Scientist: What kind of surface does the binder cover on our target, the addiction module toxin RelE from Rhodospirillales?

The target sequence is MRVISKKKLRQFWEMQGRENSKTELEVWYDVTNKAQWQHFDDVKQSFGSRVDLAYGKTVFDVRNNKYRLICSIDYQRHGVLVLWIGTHKEYDELNKNKGKKLKEL

The starting minibinder is QALREFERLTRRLARRYPDVRPLAERMLDSYRRYRRTISPLDIVMQFYDAVDELGGVSEEAYDDLDDIYEFAVEEDRRRRRQ

A model of the two together, with the target as the first chain:
């Protein structure tokens, strides 16, 4: 898959207090970049319990539930768009009110 | 105006990265000719494929190309809201 944008991942782990996300995000990037996903079941095979769907978006658990990565996946074009990345706490705020803010991504 | 913004982003890419300039000019030409009949996302993905066939480009060049992809996503969403 083509990950758009690796810059968004770099900007996140370069933030103060977020540096320990780097290794797991680099692993996520490497797995995703090498993958040829055709549907969500393929994503689930790659990431197991660390990936789920929410409102048509794909949500990854990074670093043992410390961080969340939200993507939109285009299976026909093999694109993975990084919509948002943050802490588990910040994700819970997005997901409040039946995912009001999460749906807007 | 979508055409103006696509031209701006593509010309910036061509100015900053001479090794992709011919491909960036072909992508812009394809957008001008086919933007009403082909998804902007398909045009940009063909450009990624052409860049990869050259043996890739710098990380900075891919970052700027990703900005063009994000523009194409937003344009595609706008067209589907009609």
């Amino acid at each position: 898959m083509r990950v758009i944008s690796k810059k968004k991942l770099r900007q996140f782990w370069e933030m103060q207090g977020r540096e320990n996300s780097k290794t797991e995000l680099e692993v996520w990037y490497d797995v995703t970049n090498k993958a040829q996903w055709q549907h969500f079941d393929d994503v689930k095979q790659s990431f197991g319990s660390r990936v789920d769907l929410a409102y048509g978006k794909t949500v990854f658990d990074v670093r043992n539930n410390k961080y969340r990565l939200i993507c939109s996946i285009d299976y026909q074009r093999h694109g993975v768009l990084v919509l948002w990345i943050g802490t588990h706490k910040e994700y819970d705020e997005l997901n409040k009110n039946k995912g009001k803010k999460l749906k807007e991504l | 105006q979508a055409l103006r913004e696509f031209e701006r982003l593509t010309r910036r890419l061509a100015r900053r990265y001479p090794d992709v300039r011919p491909l960036a000019e072909r992508m812009l030409d394809s957008y001008r000719r086919y933007r009403r009949t082909i998804s902007p996302l398909d045009i940009v993905m063909q450009f990624y494929d052409a860049v990869d066939e050259l043996g890739g480009v710098s990380e900075e060049a891919y970052d700027d190309l990703d900005d063009i992809y994000e523009f194409a996503v937003e344009e595609d969403r706008r067209r589907r809201r009609q």

Colleague: A largely positive one. The target's Arg2, Lys6, Lys7, Arg10 and Arg77 surround a strand surface bearing hydrophobic Ile4 and Leu81, and the binder covers it mainly with its third and fourth helices. All structures and outcomes here are a model's predictions, plausible but unverified by measurement.

Scientist: The first round edits the binder with Asp52Glu, Tyr62Gly and Val73Arg. Asp52 forms a salt bridge with target Arg2, Tyr62 grazes that arginine, and Val73 rests on target Leu81. Would these edits help or hurt the interaction?

Colleague: Hurt, the model predicts. Glu52 keeps the bridge, Arg73 still meets Leu81, and Gly62 has no lasting contact. Glycine may destabilize the fourth helix, but the edits can't be separated.

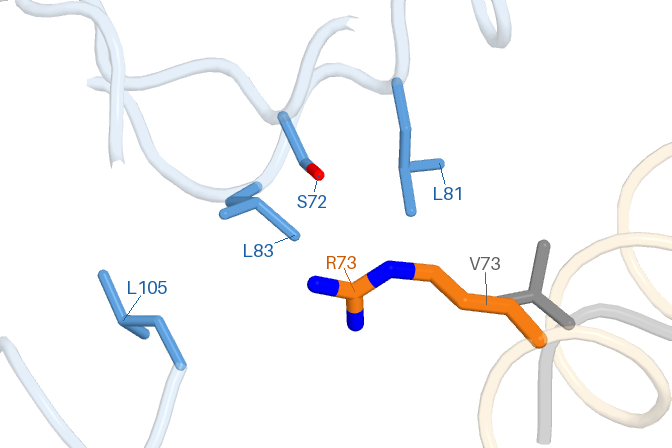
Val73Arg near target Leu81, Leu83 and Leu105, with the old side chain gray, the new one orange and target residues blue. Throughout, dashed lines are the polar contacts of just the one model drawn; only those that persist from model to model count as bonds in the text.

Scientist: Leu41 lies against target Arg77. I'd welcome your opinion on whether Leu41Lys, together with Val73Ser beside target Leu81, pushes affinity up or down.

Colleague: Neither direction, it seems, in the prediction, so the starting design stays. Lys41 pairs with target Asp74, while the polar Ser73 only brushes Leu81. A new salt bridge may offset lost packing.

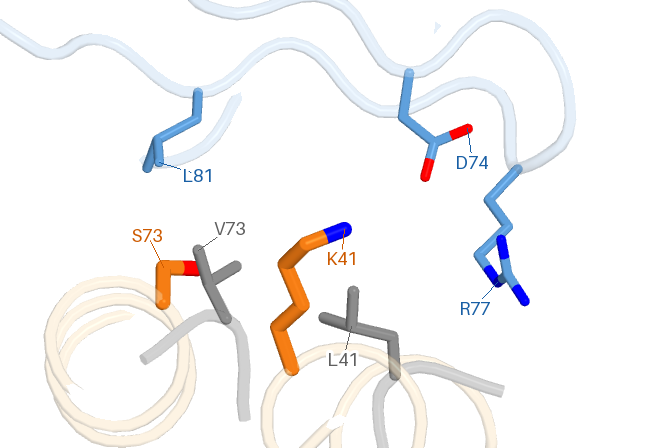
Leu41Lys and Val73Ser with target Asp74, Arg77 and Leu81.

Scientist: Binder Met27, in the second helix, and Ile38, in a loop, have no lasting target contact. Do Met27Ala and Ile38Val do anything to binding at all?

Colleague: Yes, they strengthen predicted binding, and this becomes the best design so far. Neither new residue engages the target, so contacts don't explain the gain.

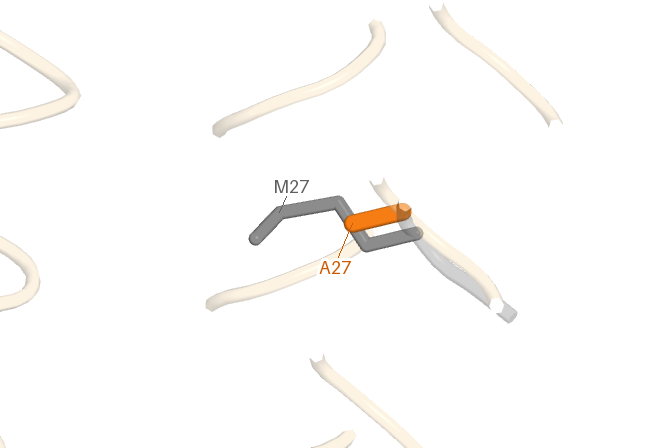
Met27Ala, with no target residue close enough to draw.

Scientist: On the fourth helix, Asp63 touches target Lys7 and bridges to Arg10, while Asp66 sits against target Ile4 and Ser5. Would Asp63Gln with Asp66Gln help or hurt?

Colleague: Hurt badly, by prediction. The model can no longer place the binder reliably. Removing two negative charges beside such a positive stretch is a plausible cause.

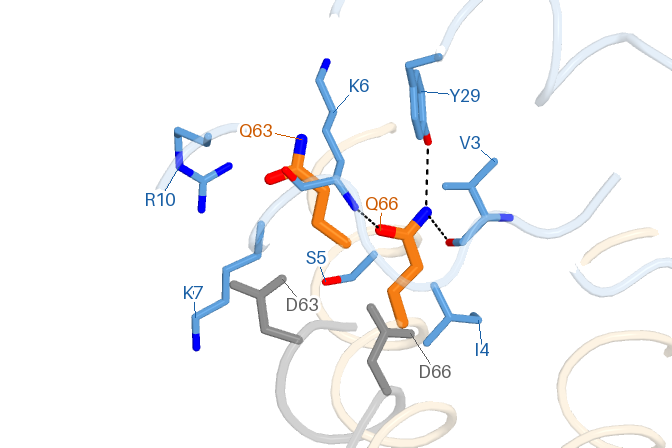
Asp63Gln and Asp66Gln near target Ile4, Ser5, Lys7 and Arg10.

Scientist: This round combines Leu41Gln, against target Arg77, with Asp66His, against target Ile4 and Ser5. Does affinity go up or down, in your view?

Colleague: Predicted affinity goes far down. Both replacements keep those neighbors, although binder Glu70 loses target Leu81. Touching the same residues may not suffice: histidine lacks aspartate's charge and compact shape. Gln41 could contribute too.

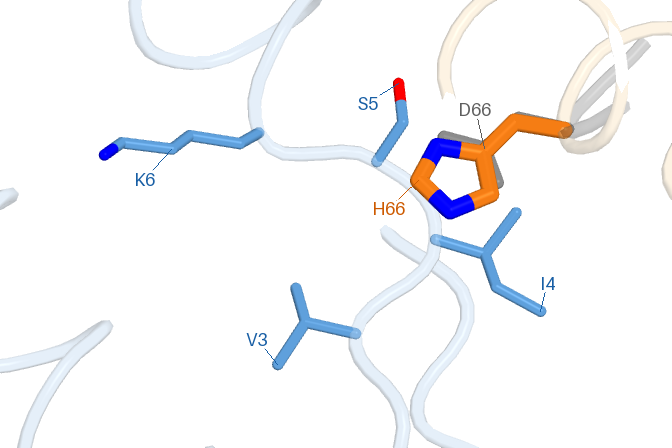
Asp66His with target Val3, Ile4, Ser5 and Lys6.

Scientist: Tyr69 covers target Ile4 and Leu81, and Asp63 meets target Lys7 and Arg10. Do Asp63Leu and Tyr69Arg affect binding at all?

Colleague: Yes, they greatly weaken it in the model, which finds no dependable arrangement for the complex. Leucine cannot form a salt bridge, and arginine replaces an aromatic ring with positive charge over a hydrophobic patch. Either could be responsible.

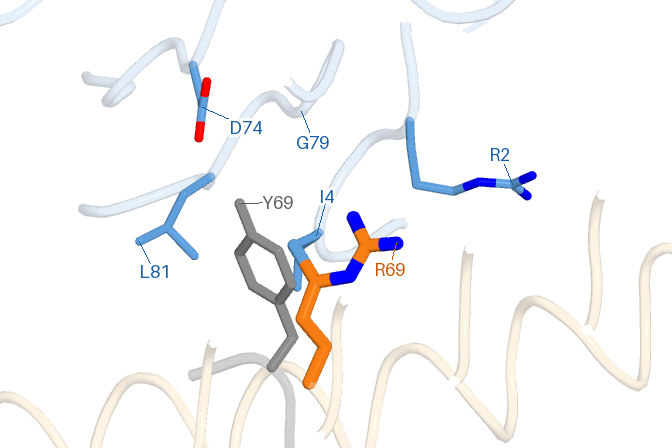
Tyr69Arg near target Arg2, Ile4, Asp74 and Leu81.

Scientist: In the best design so far, Asp49 pairs with target Arg2, and Leu41 still leans on target Arg77. Would Leu41Ala and Asp49Gln help or hurt?

Colleague: They are predicted to hurt. Ala41 still reaches Arg77, but Gln49 lets go of Arg2, and binder Glu70 slips off target Leu81. The lost charge pair and the smaller side chain at 41 may both cost something.

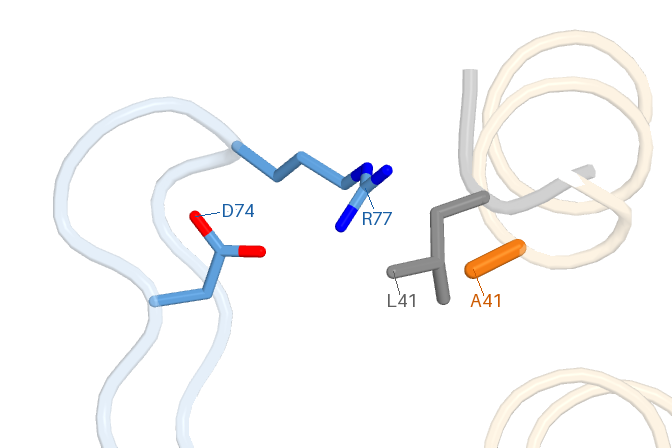
Leu41Ala with target Asp74 and Arg77.

Scientist: Asp67 now only skims target Lys7, and binder Arg78 and Arg80 have no steady partners. What's your opinion of Asp67Glu, Arg78Glu and Arg80Ala: affinity up or down?

Colleague: Up, says the prediction, making this the best design so far. Glu67 also just skims Lys7, the other two stay clear, and binder Glu70 shifts from target Leu81 to Ile4. A more negative binder may suit this positive surface, though no edit is isolated.

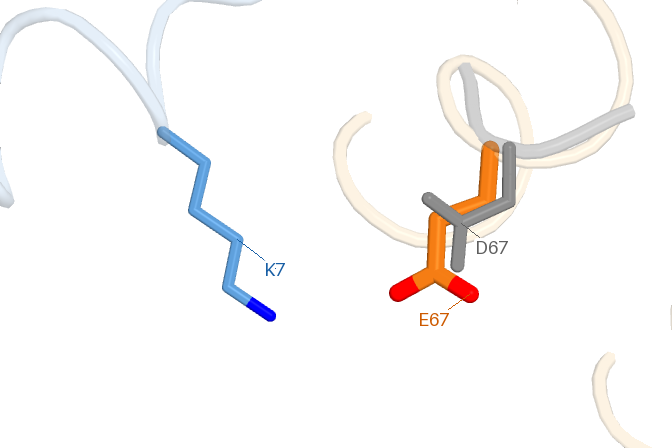
Asp67Glu beside target Lys7.

Scientist: Binder Ala2, in the first helix, and Phe47, in the third, keep no contact with the target. Do Ala2Pro and Phe47Leu do anything to binding?

Colleague: Yes, they strengthen it in the model, and both join the best design so far. The replacements don't engage the target either. Proline often suits the start of a helix, and leucine might adjust internal packing, but that is conjecture.

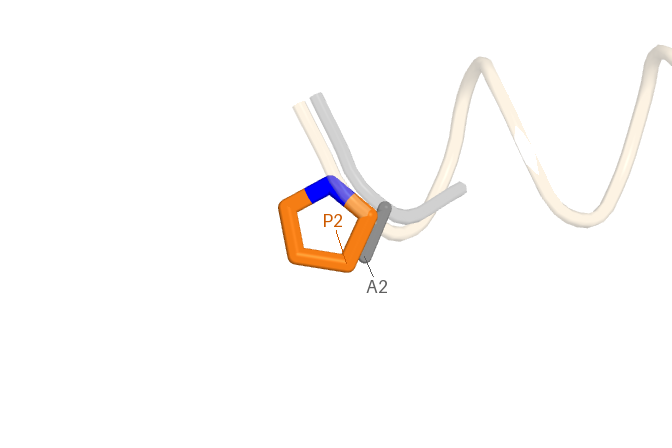
Ala2Pro, with no target residue within drawing range.

Scientist: Binder Tyr17, in a loop, and Tyr34, in the second helix, also lack lasting target contacts. Would Tyr17His and Tyr34Glu help or hurt?

Colleague: Neither, really, as predicted, so they aren't kept. Both stay off the interface. Added negative charge apparently doesn't guarantee a gain.

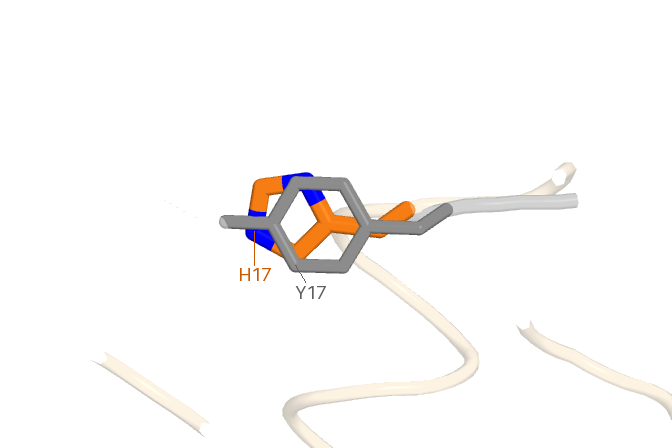
Tyr17His, with no target residue near enough to show.

Scientist: This round has Leu41Glu, Tyr48Asp and Asp66Leu. The old residues touch target Arg77, Arg2, and Ile4 with Ser5, respectively. Would you expect affinity to move up or down?

Colleague: Sharply down in the model, with no trustworthy placement of the binder. Two packing side chains become acids, while the acid at 66 becomes hydrophobic. Every replacement of Asp66 so far accompanies a large loss, which suggests it matters, though it never changes alone.

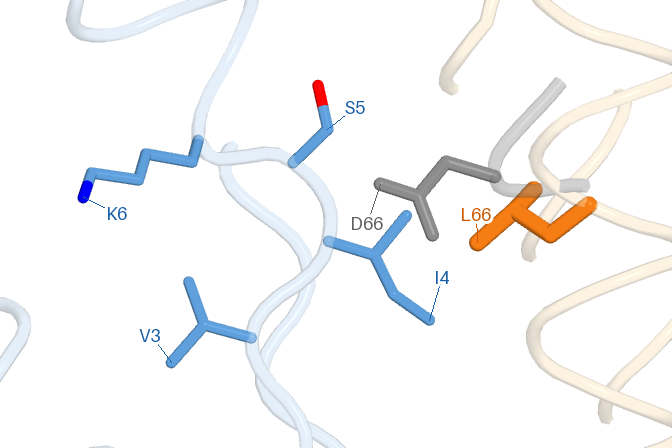
Asp66Leu with target Val3, Ile4, Ser5 and Lys6.

Scientist: Glu67 grazes target Lys7, and Tyr69 spans target Ile4 and Leu81. Do Glu67Asp and Tyr69Asn make any difference to binding?

Colleague: Yes, predicted binding is much weaker. Asp67 bridges to Lys7, but Asn69 reaches only Ile4. Binder Asp66 shifts from Ile4 toward Lys7, Glu70 leaves Ile4, and Glu59 loses its bridge to target Lys6. Earlier designs tolerate Asp67, so I suspect the missing ring, which may seat the helix on the hydrophobic patch.

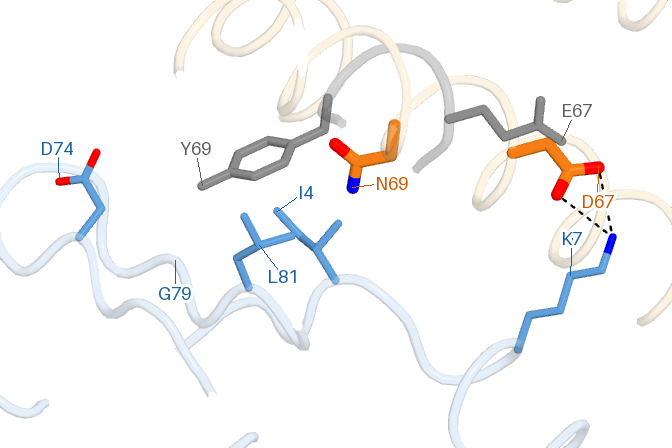
Tyr69Asn and Glu67Asp near target Ile4, Lys7 and Leu81.

Scientist: Asp42 forms a salt bridge with target Arg77, and Glu70 lies on target Ile4. Would Asp42Glu and Glu70Asp help or hurt?

Colleague: Hurt severely, according to the model, which cannot settle on a bound position. The charges are unchanged, so length may be the issue: an extra carbon could misplace the acid at 42, and one fewer could reduce packing at 70.

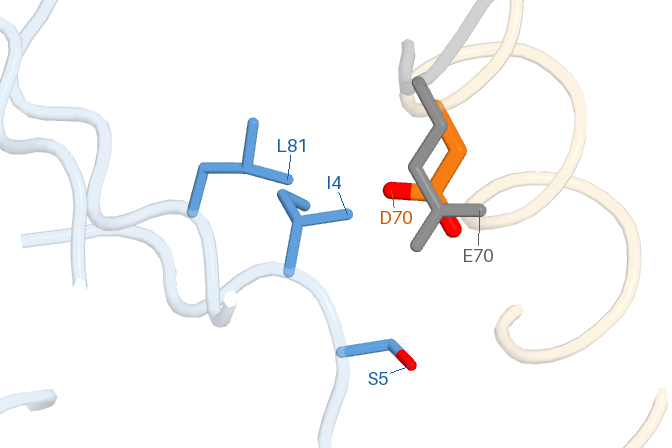
Glu70Asp with target Ile4, Ser5 and Leu81.

Scientist: Met45 packs against target Arg77, and Asp52 pairs with target Arg2. I'd like your opinion on whether Met45Glu with Asp52Tyr sends affinity up or down.

Colleague: Down, in the prediction. Glu45 keeps the packing and adds a bridge to Arg77, but Tyr52 doesn't hold Arg2, and binder Tyr69 and Val73 both leave target Leu81. Those losses seem to outweigh the new charge pairs, including one between binder Glu70 and target Lys8.

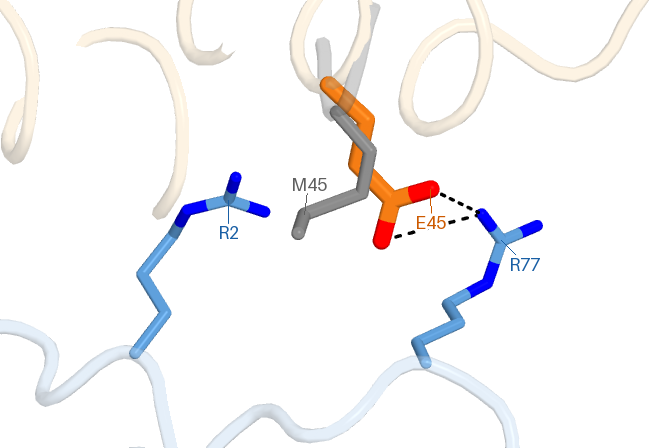
Met45Glu with target Arg2 and Arg77.

Scientist: Leu41 rests on the target's Arg77 and Tyr48 on its Arg2, while the binder's own Arg77 brushes target Leu105. Do Leu41Glu, Tyr48Arg and Arg77Glu do anything to binding?

Colleague: Yes, they weaken modelled binding greatly. Glu41 bridges to target Arg77 but sits near negative Asp74, and Arg48 lies against positive Arg2. Glu77 makes no steady contact, and binder Tyr69 loses target Leu81. Repulsion between like charges probably contributes.

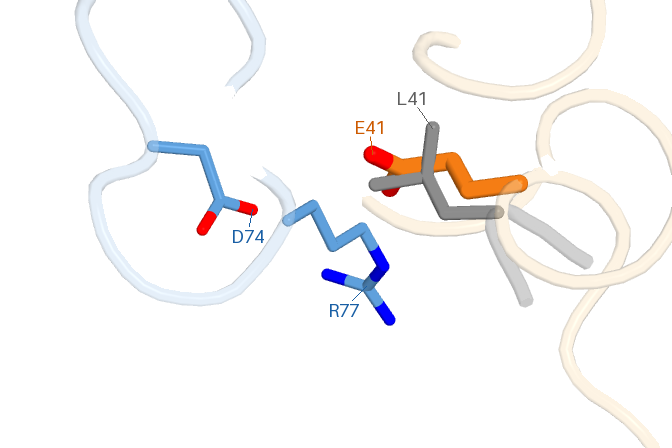
Leu41Glu with target Asp74 and Arg77.

Scientist: This round takes Asp42Glu, Tyr48Phe and Arg77Met. Asp42 pairs with the target's Arg77, Tyr48 lies along its Arg2, and the binder's Arg77 skims its Leu105. Would they help or hurt?

Colleague: Hurt heavily, by prediction, leaving the binder's placement uncertain. Asp42Glu features in another large loss, so it is a suspect. But phenylalanine also lacks tyrosine's hydroxyl, and binder Arg77 changes too, so the cause stays open.

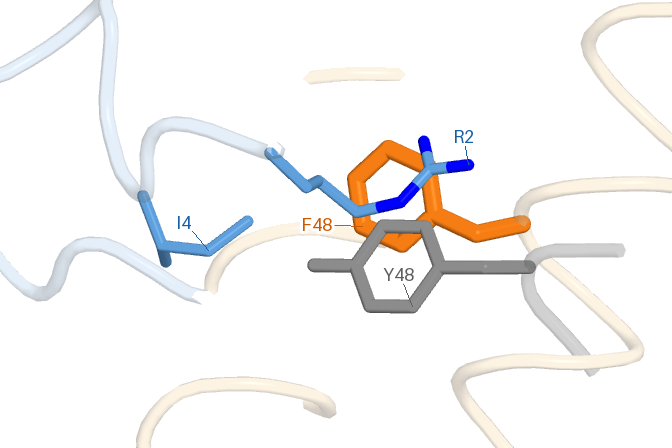
Tyr48Phe with target Arg2 and Ile4.

Scientist: Which design comes out best overall?

Colleague: The one carrying Ala2Pro, Met27Ala, Ile38Val, Phe47Leu, Asp67Glu, Arg78Glu and Arg80Ala. It is predicted to bind far better than the start, with a confidently modelled interface, although none of those edits adds a firm target contact of its own.

Its sequence is QPLREFERLTRRLARRYPDVRPLAERALDSYRRYRRTVSPLDIVMQLYDAVDELGGVSEEAYDDLDEIYEFAVEEDRERARQ

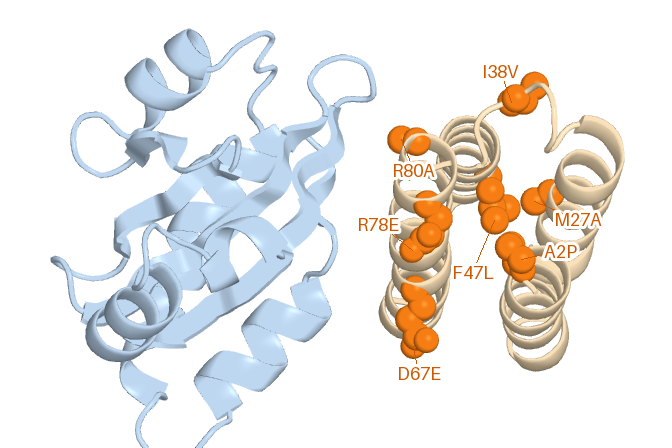
The final complex, with the target pale blue, the binder pale orange and side chains that differ from the start as orange spheres.

Scientist: So what does this target want from a binder?

Colleague: The predictions favor well-placed acids around an aromatic and hydrophobic center. Binder Asp42 pairs with target Arg77, Asp52 with Arg2, Glu59 with Lys6 and Arg10, and Asp63 with Arg10, while compact Asp66 fits against Ile4 and Ser5. Binder Tyr69, flanked by Glu70 and Val73, covers target Ile4 and Leu81. Tyr48 supplies a ring against target Arg2, and Leu41 and Met45 give target Arg77 a nonpolar surface, with binder Ser39 adding a hydrogen bond.

Because the edits come in groups, single positions remain uncertain. Still, the predictions favor keeping that interface and refining positions around and behind it. They argue against neutralizing Asp63 or Asp66, replacing either interface tyrosine, setting like charges side by side, and assuming that aspartate and glutamate are interchangeable.